# Antibody substitutions against YhcF

The target is YhcF, a GntR-family DNA-binding transcriptional regulator from Ignavigranum ruoffiae: MKFDAQIPIYQQLIHQFKLAFVRGAYQPGASLPSRREIAQQLKINPNTVQKAFKEMEEQALIVTQANVPSQLTTDPERLAQLREEMVGQAVSQFVKEIRAMHISRQEAIEYLNKAEWSESVDDQD

The starting antibody Fv, with each chain numbered sequentially, is: VH: EVQLVESGGGLVQPGGSLRLSCAASGFIVRSRVIHWVRQAPGKGLEWVAGIDAYKGYTYYADSVKGRFTISADTSKNTAYLQMNSLRAEDTAVYYCARKNYANKNVKMYWGQGTLVTVSS VL: DIQMTQSPSSLSASVGDRVTITCRASQDIRDYLAWYQQKPGKAPKLLISWADRLSSGVPSRFSGSGSGTDFTLTISSLQPEDFATYYCQQWQDIPYTFGQGTKVEIK

In silico complex, binder last:
Amino acid sequence: MKFDAQIPIYQQLIHQFKLAFVRGAYQPGASLPSRREIAQQLKINPNTVQKAFKEMEEQALIVTQANVPSQLTTDPERLAQLREEMVGQAVSQFVKEIRAMHISRQEAIEYLNKAEWSESVDDQD
Amino acid sequence: EVQLVESGGGLVQPGGSLRLSCAASGFIVRSRVIHWVRQAPGKGLEWVAGIDAYKGYTYYADSVKGRFTISADTSKNTAYLQMNSLRAEDTAVYYCARKNYANKNVKMYWGQGTLVTVSS
Amino acid sequence: DIQMTQSPSSLSASVGDRVTITCRASQDIRDYLAWYQQKPGKAPKLLISWADRLSSGVPSRFSGSGSGTDFTLTISSLQPEDFATYYCQQWQDIPYTFGQGTKVEIK
């Protein structure tokens, strides 16, 4: 995993877990890797991983219990809201950039309708 | 502003059918889980059904399984509860509801309810 | 299904009294417990989530405690607007069952 130096590592870790949760890489109630395993594998400070886990727990995304690994929430409604939040963040960033180029809503929709939905191809025209 | 408005309640005979609607505004129904909760006159609350329209998952209480079907129409931003083989014990006010999380600070949104009466 | 048992089913109290309502789950639900207030003819109002987290706009005289199977809702000093029926609901597993309710009446 490659970290952006301008963003706190714990926030980037939370973002990657959120993507994994939305993609279904963890089933509801599934155990996450331990904080120590993550810190060792990513070669980062264990306190950074702990901060990420603490914030995810406060966001009701994970459940922590004594002497067991942290688990993804079983709450389908929390997971549905996470998906909406992640999509909304992406849309908000898109709209911000499009508006900075003085592109109208209708033009933006036309660009989206024409856009390649594959990550492997840039438009070469 | 988030709003939920139920409709479609009324009087129906035992064995009959009725479809309830939960019209949503201020959010996209497909993006959230919508719940139905009912309350028989003078009785407590009973969770009935839920839908995650994005995933296509539906959930039912045992008391209604096989008789009720929850669905959503994304184009109308509306969830539905199709109630078949109705019984006297299905007589209730039916509410639709959803949750919103701000971290662990939860807020509930409820409709005003729609009365279903099952009587001969 | 997880059964939720409230106690008492009703109680009478005066303004200013401390009121305690309990809720027991038939199995461990961790802190996945909500408390609701309902007045006649109205939709329920969420008071507490996660057993002890007060919802926005709910007066601080309401508090919740417990985890696992035994939970308590406390009203520290009952006010005239608190005469209502109170429900617990578990959020651990579908179906999301409610307790049978506790009616709080004026003495």

The structures here are computed, so every effect on binding is a prediction, not a measurement.

## 1. Heavy R32K

Heavy Arg32, in CDR-H1, packs against target Gln81 and Glu84 and forms a salt bridge with Glu84. In the prediction, R32K seems to diminish affinity sharply, so the starting design remains the parent. The mutant has no reliable docked arrangement. Lysine keeps the charge, which suggests that arginine's reach or its flat, hydrogen-bonding guanidinium group matters too.

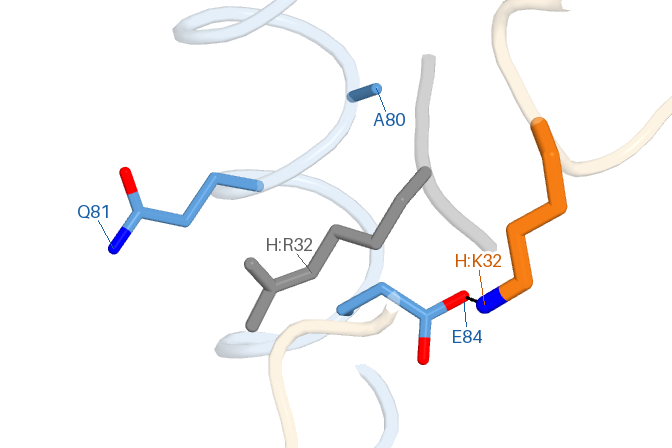
Heavy R32K beside target Ala80, Gln81 and Glu84, with the old side chain gray, the new one orange and the target blue. Throughout, dashed lines are the polar contacts of just the one model drawn; the text follows the consensus of the predictions, so the two can differ.

## 2. Heavy Y101R

Heavy Tyr101, in CDR-H3, hydrogen-bonds to target Asp75, lies against Glu77, Arg78 and Gln81, and makes a backbone hydrogen bond with Gln81. Relative to the parent, Y101R greatly reduces predicted binding and is dropped. No convincing complex emerges. Arginine probably cannot replace the ring's packing, and it may repel target Arg78.

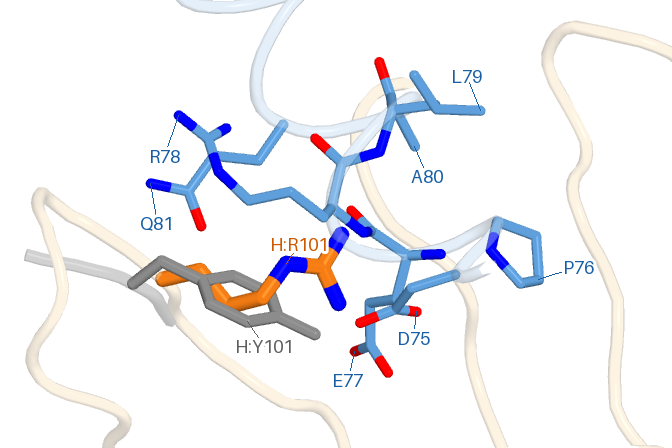
Heavy Y101R overlaid on the parent's pose, with target Asp75 through Gln81.

## 3. Heavy D52Y

Heavy Asp52, in CDR-H2, only grazes target Arg83. If you make D52Y, predicted binding goes up, and this mutant becomes the parent. The tyrosine rests on target Ala80, while light Tyr32 and Gln92 gain hydrogen bonds involving backbone at target Thr74. Covering a small nonpolar side chain likely helps, as may removing a negative charge near an acidic surface.

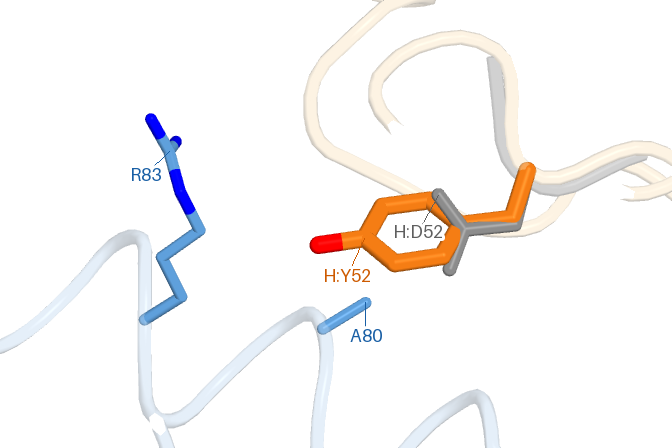
Heavy D52Y with target Ala80 and Arg83.

## 4. Heavy V33I, N103R and K104G

Heavy Val33 packs on target Pro76 and Glu77. In CDR-H3, Asn103 brushes target Glu58, Gln59 and Ala60, while Lys104 contacts Ala60 and shares a backbone hydrogen bond with Glu58. The triple mutant is expected to bind more avidly than the parent, and replaces it.

Heavy Ile33 keeps valine's partners, Arg103 forms salt bridges with target Glu55 and Glu58, and Gly104 hardly reaches Glu58. Heavy His35 and light Tyr96 gain contacts with target Glu77, though heavy Lys99 loses its salt bridge to Asp75. Charge pairing and fuller packing are plausible reasons, but this mutant cannot separate them.

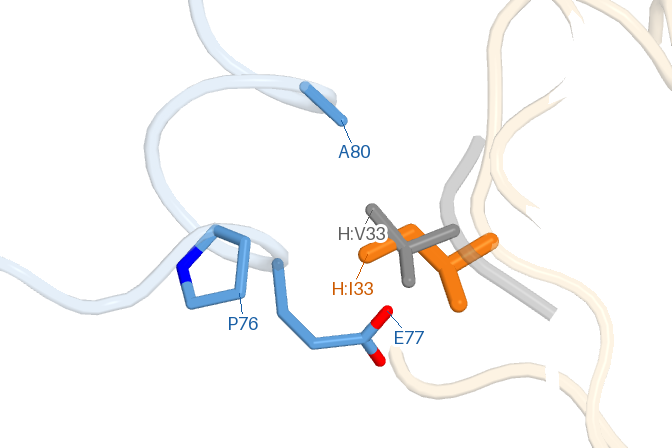
Heavy V33I with target Pro76, Glu77 and Ala80.

## 5. Heavy I28L and A102L

Heavy Ile28 skims target Glu84, and heavy Ala102 has no lasting contact. When I28L and A102L are introduced, the modeled complex is tighter, and both are carried forward. The leucines only graze target Glu84 and Glu58, respectively. However, heavy Arg103 now packs on Glu58 and Gly104 bonds to it backbone to backbone, so the benefit may come from a better-seated CDR-H3.

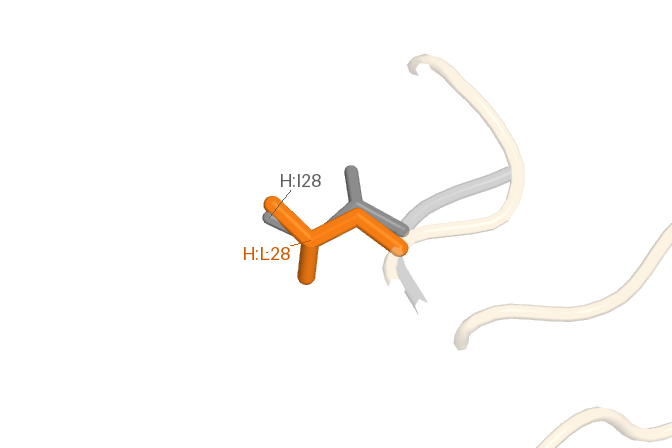
Heavy I28L, with no target residue close enough to draw.

## 6. Heavy R32P, Y101F and G104A

Heavy Arg32, now also hydrogen-bonded to target Gln81, grips Glu84. Heavy Tyr101 bonds to target Asp75, and Gly104 to the Glu58 backbone. This mutant is predicted to be a far weaker binder than the parent, which stays. Its placement on the target is uncertain. Losing the guanidinium, the tyrosine hydroxyl or glycine's flexibility could each contribute.

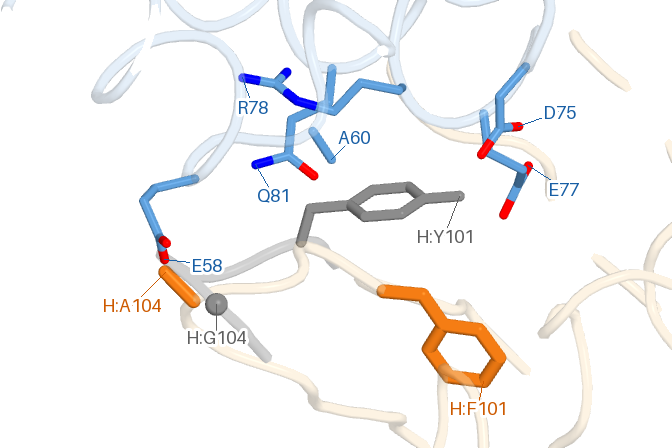
Heavy Y101F and G104A overlaid on the parent's pose, with target Glu58, Ala60, Asp75, Glu77, Arg78 and Gln81.

## 7. Heavy K99N

Heavy Lys99, at the base of CDR-H3, packs on target Glu77. K99N seems to diminish predicted affinity severely and is not kept. Asparagine still meets Glu77, but heavy Arg103 loses its packing on target Glu58, and Gly104 its backbone bond there. A long, positive side chain may both offset nearby acids and support the loop.

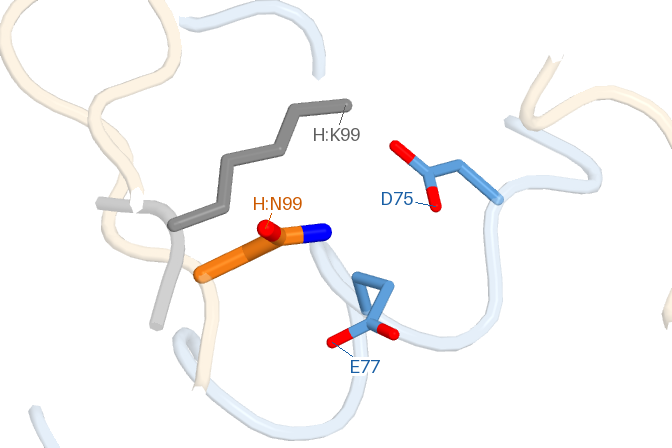
Heavy K99N with target Asp75 and Glu77.

## 8. Heavy R32K, I33T and Y101W

Heavy Arg32 holds target Gln81 and Glu84, Ile33 covers Pro76 and Glu77, and Tyr101 spans Asp75 to Gln81. Together these substitutions greatly reduce computed binding, and the parent stands. The mutant cannot be placed with confidence. R32K was damaging alone in the starting design, so little can be concluded about the polar threonine or the bulky tryptophan.

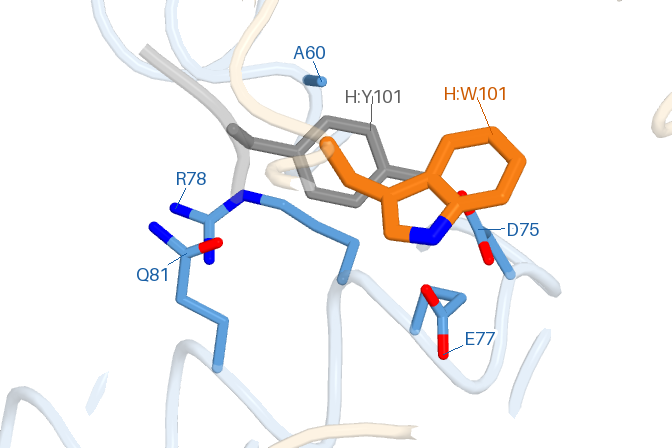
Heavy Y101W overlaid on the parent's pose, with target Ala60, Asp75, Glu77, Arg78 and Gln81.

## 9. Heavy R32Y, I33V and R103N

Heavy Arg32 pairs with target Glu84, Ile33 sits on Pro76 and Glu77, and Arg103 lies against Glu55 and Glu58, salt-bridging Glu55. If you make these substitutions, predicted binding goes down steeply, so none is retained. No dependable binding mode appears. Removing positive charge from both ends of an acidic site is a likely cause, though the smaller valine may share the blame.

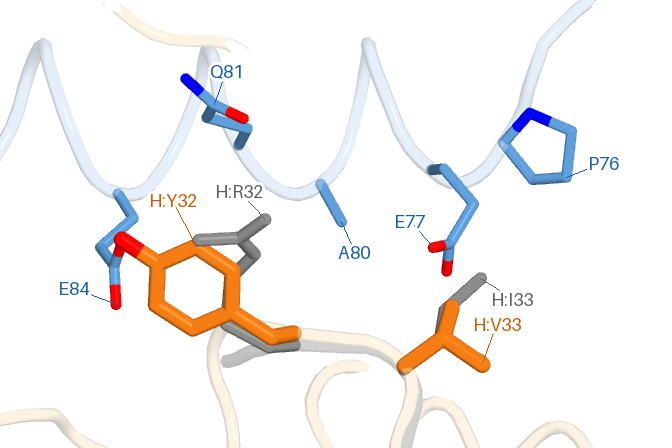
Heavy I33V and R32Y overlaid on the parent's pose, with target Pro76, Glu77, Ala80, Gln81 and Glu84.

## 10. Heavy R103E, light R30S and Y96M

Heavy Arg103 engages target Glu55 and Glu58. Light Arg30 brushes target Val63 and Gln65, and light Tyr96 brushes Asp75 and Glu77. The mutant is expected to bind far less avidly than the parent and is discarded.

Heavy Glu103 and light Ser30 make no stable contact, and light Met96 just reaches target Glu77. Light Ile94 gains packing on target Pro76, but heavy Gly104 loses its backbone bond. Repulsion between the new glutamate and the target's glutamates is plausible, although not tested alone.

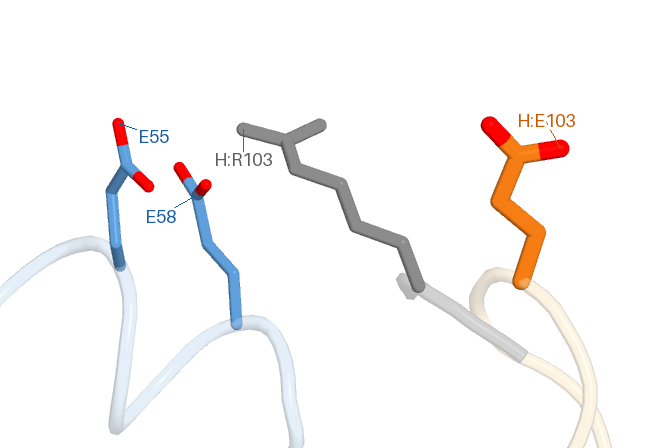
Heavy R103E with target Glu55 and Glu58.

## 11. Heavy K99F, light I94R and Y96N

Heavy Lys99 lies against target Glu77. In CDR-L3, Ile94 grazes target Pro76, and Tyr96 grazes Asp75 and Glu77. With these substitutions, the modeled complex is much weaker, and the parent is kept.

Heavy Phe99 packs on target Glu77 and light Arg94 on Pro76, while light Asn96 stays marginal. Despite gains elsewhere, heavy Arg32 loses its hydrogen bond to target Gln81, and Tyr101 its hold on Asp75 and Arg78. The new side chains may be dislodging these anchors.

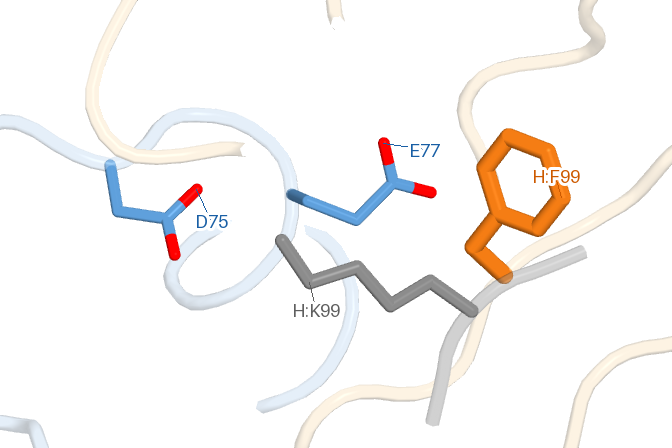
Heavy K99F with target Asp75 and Glu77.

## 12. Heavy I33V

Heavy Ile33 packs on target Pro76 and Glu77. The I33V mutant is a much weaker predicted binder than the parent, so isoleucine stays. Valine keeps Glu77 but lets go of Pro76, and heavy Arg32 loses its hydrogen bond to target Gln81. This isolated reversal suggests that the extra carbon improves the fit in this parent, even though valine reached Pro76 in the starting design.

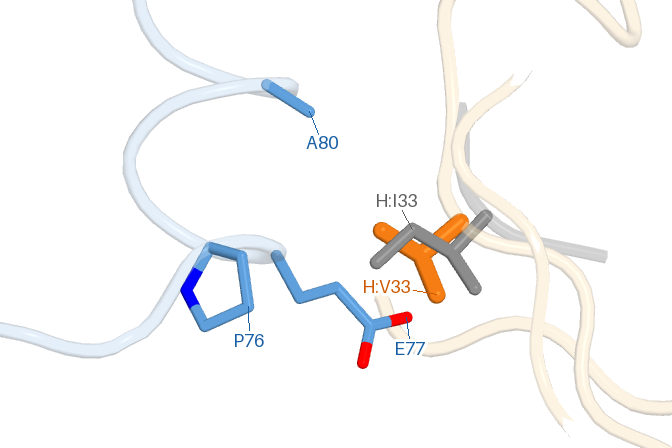
Heavy I33V with target Pro76, Glu77 and Ala80.

## 13. Heavy R32S and Y54T

Heavy Arg32 binds target Gln81 and Glu84, while heavy Tyr54, in CDR-H2, packs on and hydrogen-bonds to Arg83. The pair seems to diminish modeled affinity drastically and is set aside. The docking is unreliable. Both replacements are probably too short to reach the target helix, but their separate costs are unknown.

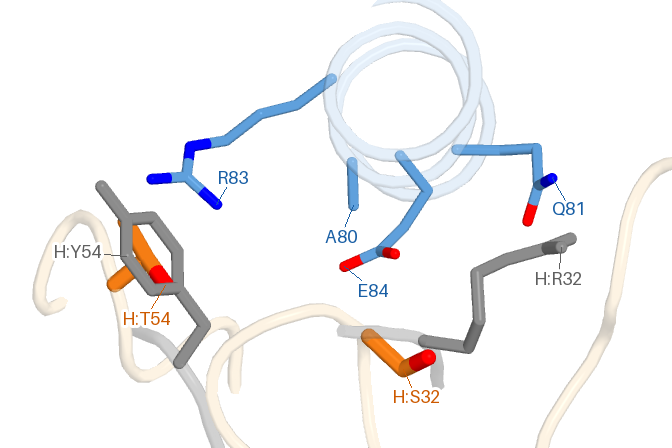
Heavy R32S and Y54T with target Ala80, Gln81, Arg83 and Glu84.

## 14. Heavy K99N, N100T and light Y96R

Heavy Lys99 packs on target Glu77, heavy Asn100 skims Gln81, and light Tyr96 skims Asp75 and Glu77. What this mutant does to predicted binding is reduce it greatly, leaving the parent in place.

Light Arg96 forms salt bridges with target Asp75 and Glu77, while heavy Asn99 and Thr100 make only faint contact. The antibody shifts, costing heavy Arg32 and Tyr101 contacts with target Gln81, and Arg103 its bridge to Glu55. The new salt bridges apparently cannot make up for this, and K99N was already costly alone.

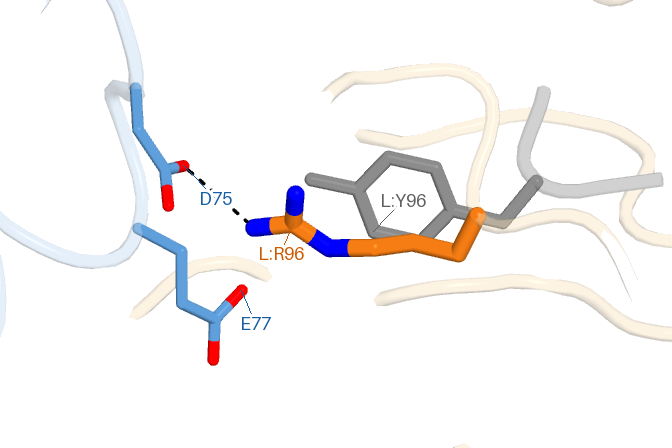
Light Y96R with target Asp75 and Glu77.

## 15. Light W50L

Light Trp50, in CDR-L2, packs on target Ala60. If you make W50L, predicted binding goes down, so tryptophan is retained. Leucine scarcely reaches Ala60. Heavy Tyr101 trades packing on target Gln81 for Ala60, and heavy Lys99 regains its salt bridge to Asp75. The broad indole ring probably covers this spot better.

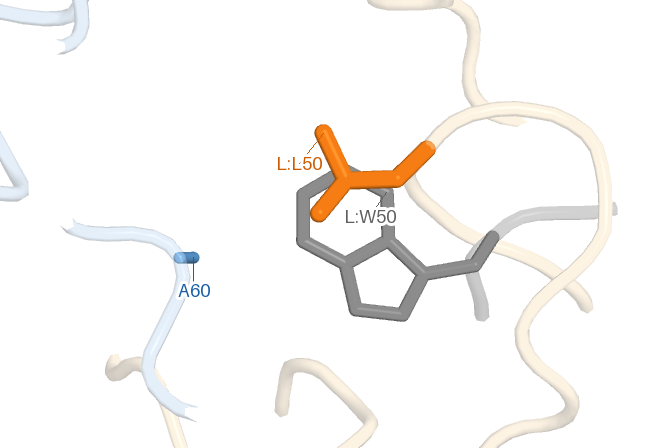
Light W50L with target Ala60.

## 16. Heavy N105T, light Q92K and P95E

In the parent, heavy Asn105, light Gln92 and light Pro95 make no persistent target contact. The mutant is expected to bind more avidly and becomes the new parent. The new residues make no lasting contact either, but light Ile94 now packs on target Pro76 and Glu77, and light Tyr96 hydrogen-bonds to Glu77. Replacing the rigid proline may let CDR-L3 settle, though no substitution can be credited individually.

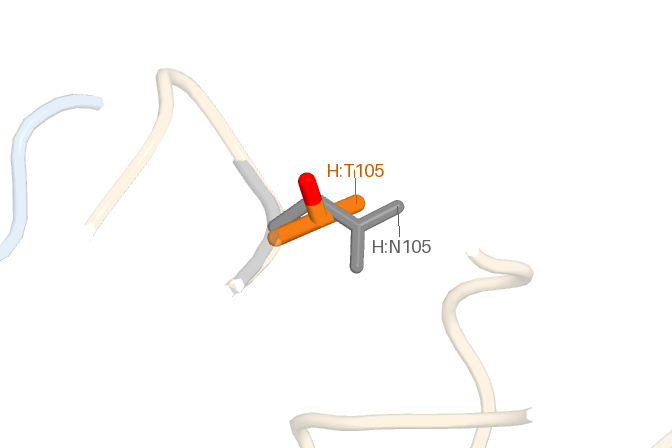
Heavy N105T, with no target residue near enough to show.

## 17. Heavy R32V

Heavy Arg32 packs on target Gln81 and Glu84, with a hydrogen bond to the first and a salt bridge to the second. When R32V is introduced, the modeled complex is weaker, and the parent is kept. Valine, short and nonpolar, makes no steady contact. Heavy Ser31 instead packs on and hydrogen-bonds to target Glu84, perhaps softening the loss.

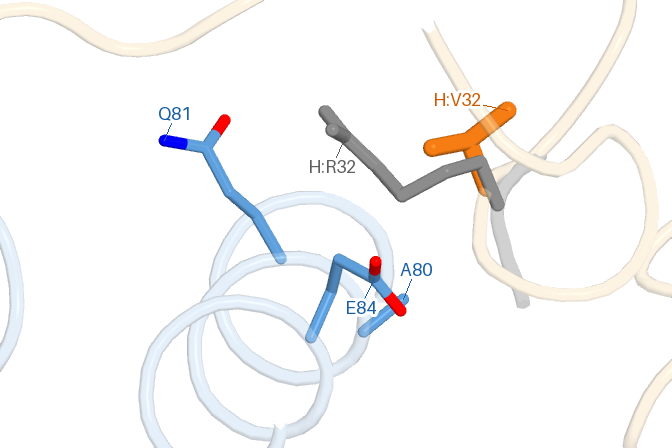
Heavy R32V with target Ala80, Gln81 and Glu84.

## What the target wants

The best design is mutant 16, predicted to bind far better than the start: VH: EVQLVESGGGLVQPGGSLRLSCAASGFLVRSRIIHWVRQAPGKGLEWVAGIYAYKGYTYYADSVKGRFTISADTSKNTAYLQMNSLRAEDTAVYYCARKNYLRGTVKMYWGQGTLVTVSS VL: DIQMTQSPSSLSASVGDRVTITCRASQDIRDYLAWYQQKPGKAPKLLISWADRLSSGVPSRFSGSGSGTDFTLTISSLQPEDFATYYCQQWKDIEYTFGQGTKVEIK

It carries heavy I28L, V33I, D52Y, A102L, N103R, K104G and N105T, with light Q92K and P95E.

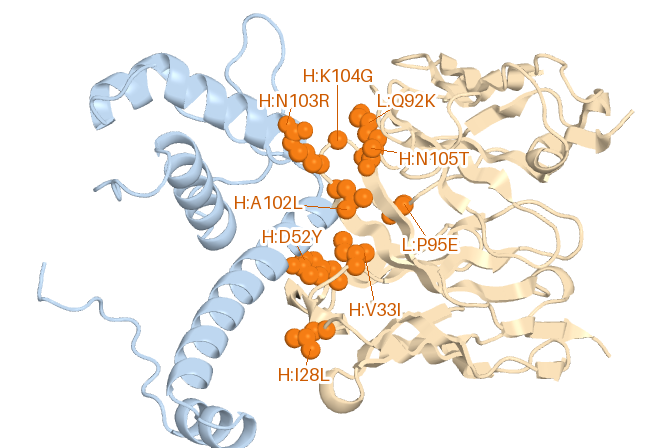
The final complex, with the target pale blue, the antibody pale orange and side chains that differ from the start as orange spheres.

The predictions favor long, positive side chains facing this acidic surface: heavy Arg32 at target Glu84, Lys99 at Glu77, and Arg103 at Glu55 and Glu58. Light Arg53 also pairs with target Glu58 in the final model. Around target Pro76 and Glu77, they favor close packing from heavy Ile33 and light Ile94, with hydrogen bonds from heavy His35 and light Tyr96.

Aromatic rings supply much of the rest: heavy Tyr101 from target Asp75 to Gln81, heavy Tyr52 on Ala80, heavy Tyr54 on Arg83, and light Trp50 on Ala60. The evidence is firmest for heavy positions 32, 33, 52, 99 and 101 and light position 50, each changed alone.

The predictions argue against replacing heavy Arg32, even with lysine, or Tyr101, and against shrinking heavy Ile33, heavy Lys99 or light Trp50. An acid at heavy 103 also looks unfavorable, as do new contacts that come at the expense of established ones.